Designing a minibinder against a nucleotide modification associated domain

The target was a nucleotide modification associated domain-containing protein, or possibly one domain of it. Its site was largely helical and mixed aromatic and aliphatic side chains with polar and charged ones.

Target sequence: MPQKTDTINEYDAILKELRALMIAKNVDYGDSWRKMRLPSITDQIIVKAYRIRSLEESKEPPKVSEGIESEYKDIINYCIFALIKLRESKVA

Starting binder, 93 residues: GLSSKEKEKQAEKLLKKADKAIKDLIKEVKKKDKKLAKRLVKLRKFVQKNKKDPKFKKIFMGFPKIESKMLSVDYLLFLVFAAVEAFEDLKAQ

Predicted starting complex, target first:
Amino acid sequence: MPQKTDTINEYDAILKELRALMIAKNVDYGDSWRKMRLPSITDQIIVKAYRIRSLEESKEPPKVSEGIESEYKDIINYCIFALIKLRESKVA
Amino acid sequence: GLSSKEKEKQAEKLLKKADKAIKDLIKEVKKKDKKLAKRLVKLRKFVQKNKKDPKFKKIFMGFPKIESKMLSVDYLLFLVFAAVEAFEDLKAQ
């Protein structure tokens, strides 16, 4: 049986990739995501979820898995931005 | 970085590509989520209404150099949300 550290190692590897993606995409815009309101962040996530479903249903699947992976990574980053904003609203 | 002329050229390019991208996205989501499509229509109208406003255009000029191959529909939507909401915050001050 795989050891329970396999999941942790896989999780950490993905987090490393996500951080690199965030740096490459979002550092170039400074803190532009801080200006987005939470409902707009939610709408971006919803749009990406529909893009994933469209890719899954596509009859022309070149690079479909690469497209889906990219969409999931973007969703996770938007979720992190949303969590940061929610925590800022709770600080007195 | 970019010269003032290059920033203006990029802003014009981003605004033009963003309009097309939002239009295509509305078409894509319309059958799946009518409320989301309606919100995207409002976003598109806001962009069209303000595309010649110097303060709105200046927000797009503030983005760093973006290679054309990086300009996916989703990336353009992100830039538009960020720019519109920054513009609305400026007007609220």

None of these binders was made or tested, so all structures and outcomes are predictions.

At the start, binder helices 1 and 2 and their connecting loop met the target between D43 and R51. Binder helix 4 ran from target K48, past W33 and M36, to R37. Each design was an edit of the best so far, the incumbent, and was compared with it.

Design 1. With D33M, the binder was predicted to hold the target far less firmly. In the binder's connecting loop, D33 had rested against target Y50 and hydrogen-bonded to it. Methionine is a poor substitute for that acceptor, but the variant could not be placed reliably, so its contacts remained unknown.

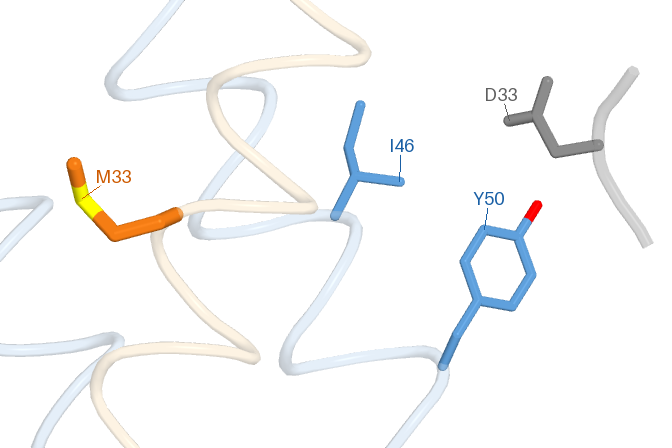
D33M laid onto the earlier pose near target I46 and Y50, with the old side chain gray, the new one orange and target residues blue. Throughout, dashed lines are the polar contacts of just the one model drawn; the description keeps to bonds found in a majority of the models.

Design 2. Introducing E85D gave much tighter predicted binding, and this design became the incumbent. On helix 4, both acids touched target M36 and R37 and hydrogen-bonded to S40 and the R37 backbone, so these contacts did not explain the gain. The shorter side chain may have seated the helix better: binder F81 gained target D43, and binder M70 gained target Y29 as binder F78 lost it.

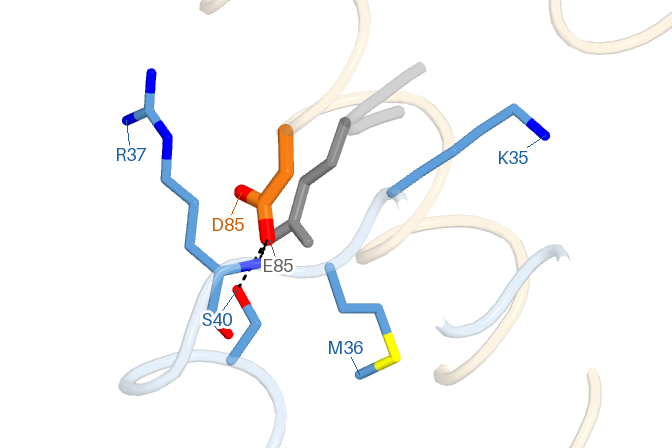
E85D with target M36, R37 and S40.

Design 3. D85Y rendered the binder far less potent in predicted binding. No dependable model of the complex emerged. A bulky ring probably could not reproduce the small carboxylate's hydrogen bonds to target S40 and the R37 backbone.

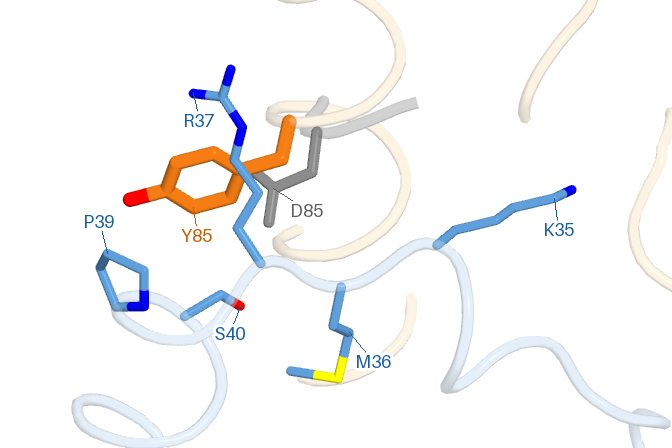
D85Y with target M36, R37, P39 and S40.

Design 4. For the binder carrying F78H, the computed association was strongly favored over the incumbent's, and the edit was carried forward with E85D. On helix 4, phenylalanine had lain against target S32, W33, M36 and Y78. Histidine kept the packing with W33, M36 and Y78, reached Y29, and hydrogen-bonded to target S32 and Y78. The pocket apparently suited a ring that could also pair with its hydroxyl groups.

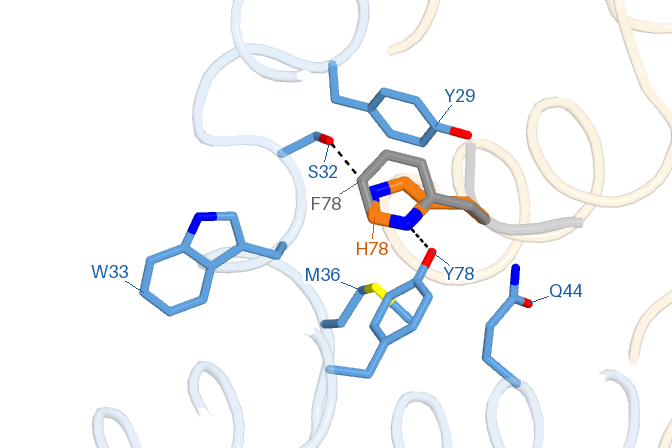
F78H with target Y29, S32, W33, M36 and Y78.

Design 5. Consider D85Y, now alongside binder H78, which greatly worsened predicted binding. Tyrosine touched only target R37, giving up the aspartate's hydrogen bonds and its contact with target M36. Binder E88 also lost its salt bridge to R37, suggesting that the ring disturbed its neighbors.

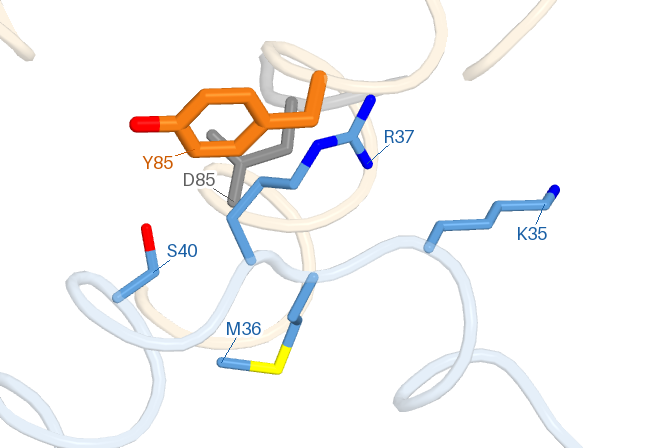
D85Y with target K35, M36, R37 and S40.

Design 6. Against the target, H78N made for a worse predicted binder. Asparagine preserved the hydrogen bonds to target S32 and Y78 and the contact with Y29, but no longer packed against W33, M36 or Y78. Hydrogen bonding without the ring's surface seemed insufficient.

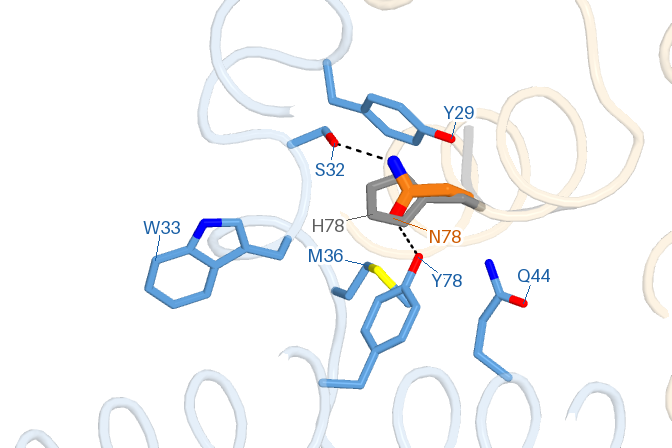
H78N with target Y29, S32, W33, M36 and Y78.

Design 7. With H78D, the modelled binder held the target less firmly. Aspartate still engaged target Y78 and found a hydrogen bond to Q44, but left Y29, S32, W33 and M36. Binder L77 also came away from target Q44 and V47. Lost packing and a charge in a partly nonpolar pocket probably outweighed new hydrogen bonds elsewhere.

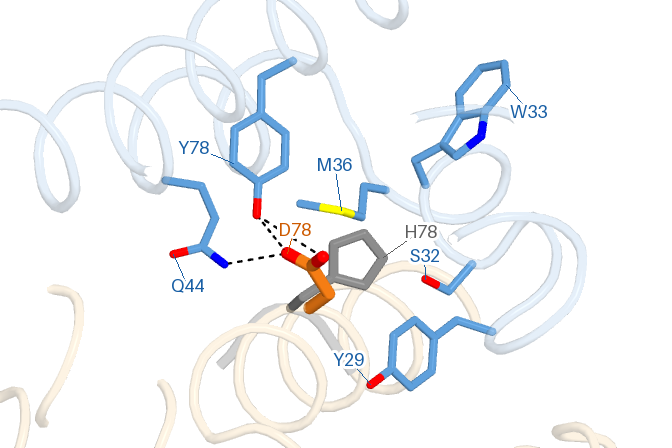
H78D with target W33, M36, Q44 and Y78.

Design 8. Introducing L36P led to much looser predicted binding. On helix 2, leucine had contacted target D43 and Y50, whereas proline met I46 and Y50. New contacts appeared elsewhere, so the interface alone did not explain the drop. Proline lacks a backbone amide hydrogen and may have strained the helix.

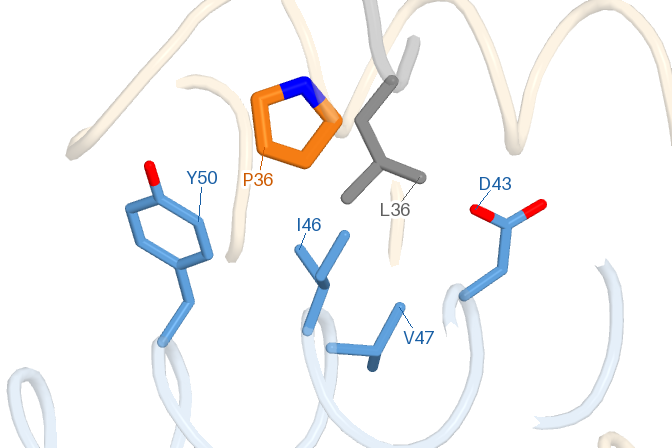
L36P with target D43, I46, V47 and Y50.

Design 9. I66R rendered the binder about as potent as the incumbent in predicted binding, and was not kept. This loop isoleucine had made no lasting contact with the target, while arginine formed a salt bridge with target D28. Such pairs often contribute little when water competes for them, as it may have here.

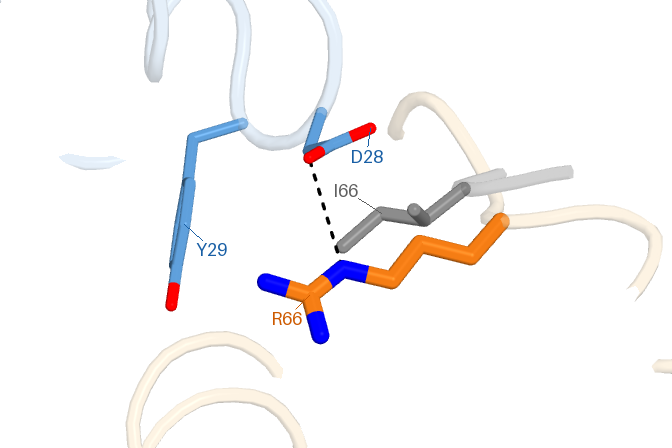
I66R with target D28 and Y29.

Design 10. For the binder carrying D74T, predicted association was on par with that of the incumbent, which stayed. On helix 4, aspartate had formed salt bridges with target K48 and R51, but sat near the target's own E71 and D74. Threonine kept the backbone hydrogen bond to target Q44, hydrogen-bonded to K48 and touched R51. Losing both attraction and repulsion may have roughly balanced out.

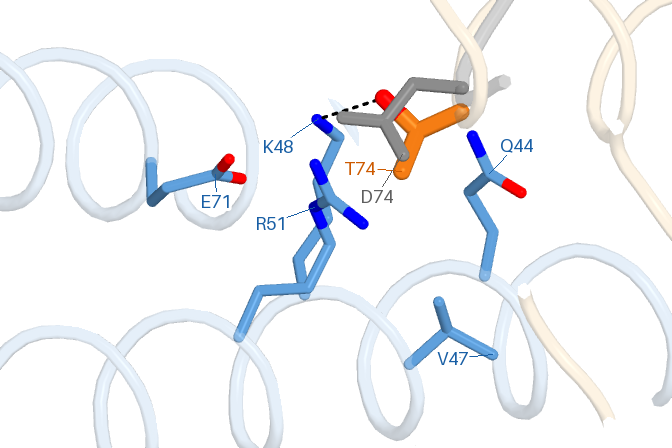
D74T with target Q44, K48, R51 and E71.

Design 11. Consider K32E, which left predicted binding about the same and was set aside. At this helix 1 position, lysine and glutamate both leaned on target Y50. The contact probably depended on their shared methylene groups more than on charge.

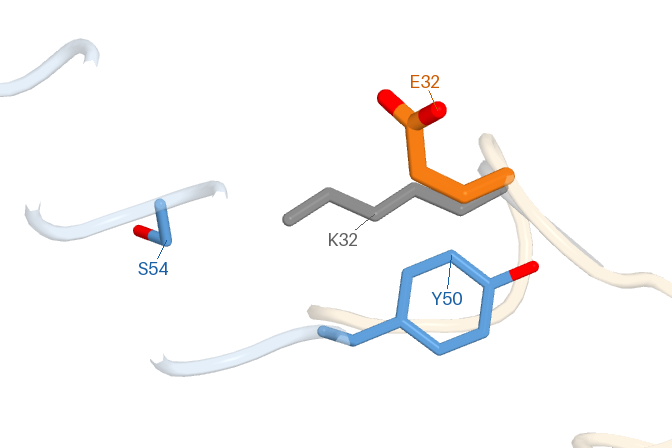
K32E with target Y50 and S54.

Design 12. L36T made for a worse binder in the prediction. Threonine touched target I46 but lost leucine's contacts with D43 and Y50, and a new salt bridge from binder K65 to target D28 did not compensate. Like proline, threonine is shorter and less suited to a helix than leucine, and either property could have mattered.

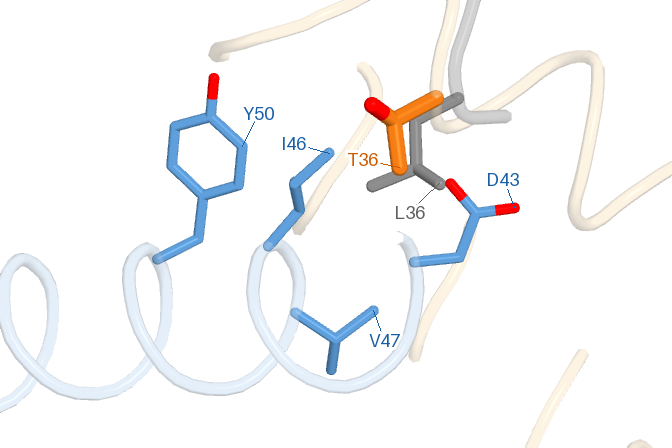
L36T with target D43, I46, V47 and Y50.

Design 13. With I66V, the binder was expected to hold the target about as firmly, and the incumbent remained. Neither loop residue made persistent contact with the target, so trimming a carbon presumably removed nothing the interface used.

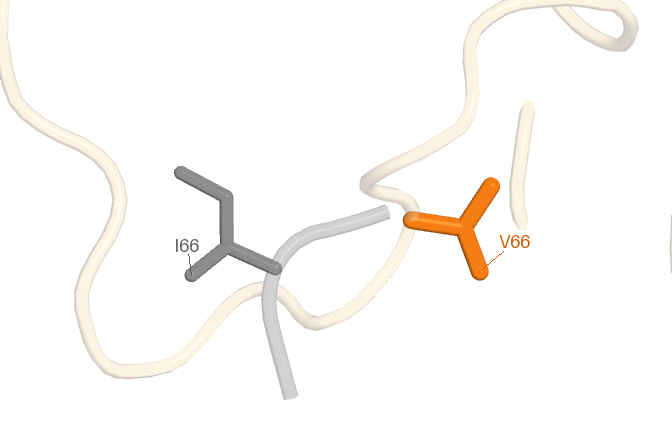
I66V, with the old binder laid onto the new pose and no target residue near enough to draw.

Design 14. Introducing D33W gave far looser computed binding. Tryptophan still lay against target Y50, but the hydrogen bond disappeared. Binder K32 and L36 also lost Y50, and binder L25 lost target V47. Together with D33M, this suggested that a small hydrogen-bond acceptor organized the patch in a way that larger, nonpolar side chains could not.

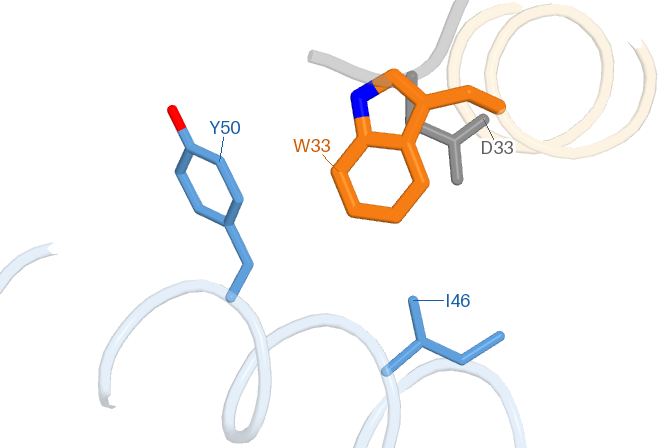
D33W with target I46 and Y50.

Design 15. D85M rendered the modelled binder much less potent at binding. Methionine spread along target K35, M36 and R37 but made no hydrogen bond to S40 or the R37 backbone, and binder A86 lost target K35. As with tyrosine, packing seemed unable to replace the polar anchor.

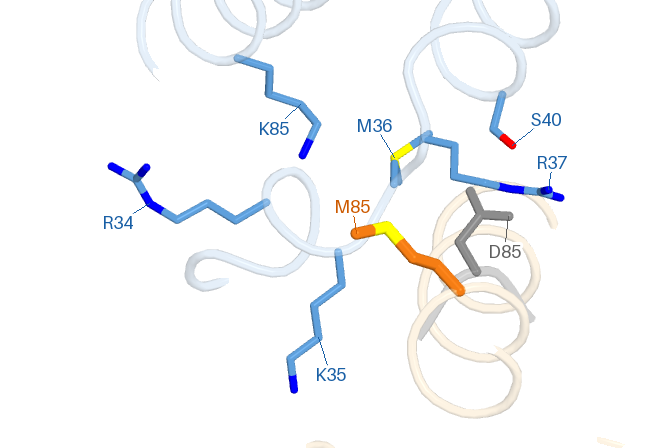
D85M with target K35, M36, R37 and S40.

Design 16. For the binder carrying D85E, predicted association was disfavored relative to the incumbent. The restored glutamate retained the hydrogen bonds but lost target M36, while binder L77 lost target Q44. Glutamate had also been the poorer choice in the starting binder, where it did touch M36, so its extra length or flexibility was the likelier common cause.

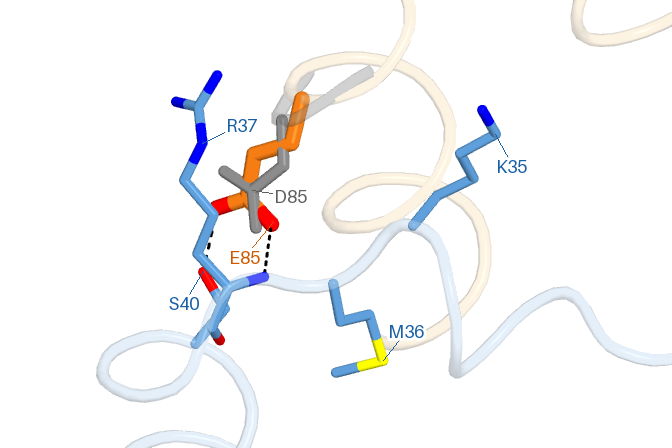
D85E with target K35, M36, R37 and S40.

Design 17. Consider D74Y, which left predicted binding essentially unchanged and was not adopted. Tyrosine maintained the backbone hydrogen bond to target Q44 and exchanged the salt bridges for packing against target V47 and R51. Aspartate, threonine and tyrosine all shared that backbone bond, which may explain the position's tolerance.

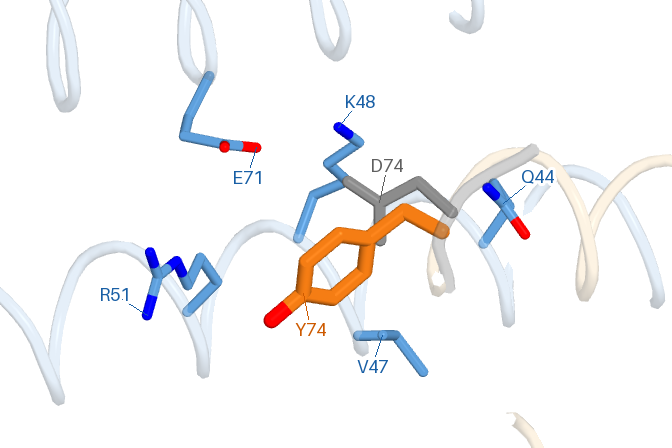
D74Y with target Q44, V47, K48 and R51.

The best overall was design 4, E85D+F78H, which was predicted to bind far better than the starting binder and had a confidently modelled interface.

Final sequence: GLSSKEKEKQAEKLLKKADKAIKDLIKEVKKKDKKLAKRLVKLRKFVQKNKKDPKFKKIFMGFPKIESKMLSVDYLLHLVFAAVDAFEDLKAQ

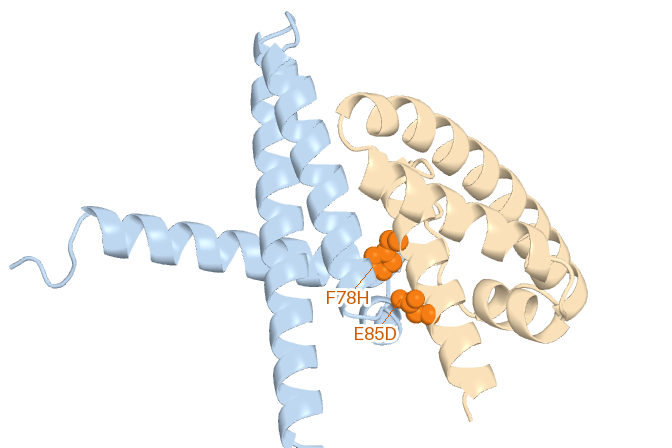
The whole final complex, with the target pale blue, the binder pale orange and the side chains of E85D+F78H as orange spheres.

For this target, the predictions favored a binder anchored through positions 78 and 85 of helix 4. Histidine did best at 78, combining a ring against target W33 and M36 with hydrogen bonds to target S32 and Y78. Aspartate did best at 85, offering a short acceptor to target S40 and the R37 backbone. Around target Y50, the predictions favored keeping binder D33 for its hydrogen bond and binder L36 for its nonpolar reach.

Binder positions 32, 66 and 74 tolerated the edits tried without benefiting from them. The predictions argued against large nonpolar side chains at binder positions 33 and 85, the longer acid at 85, proline or threonine at 36, and residues at 78 that supplied only the ring or only the polar group.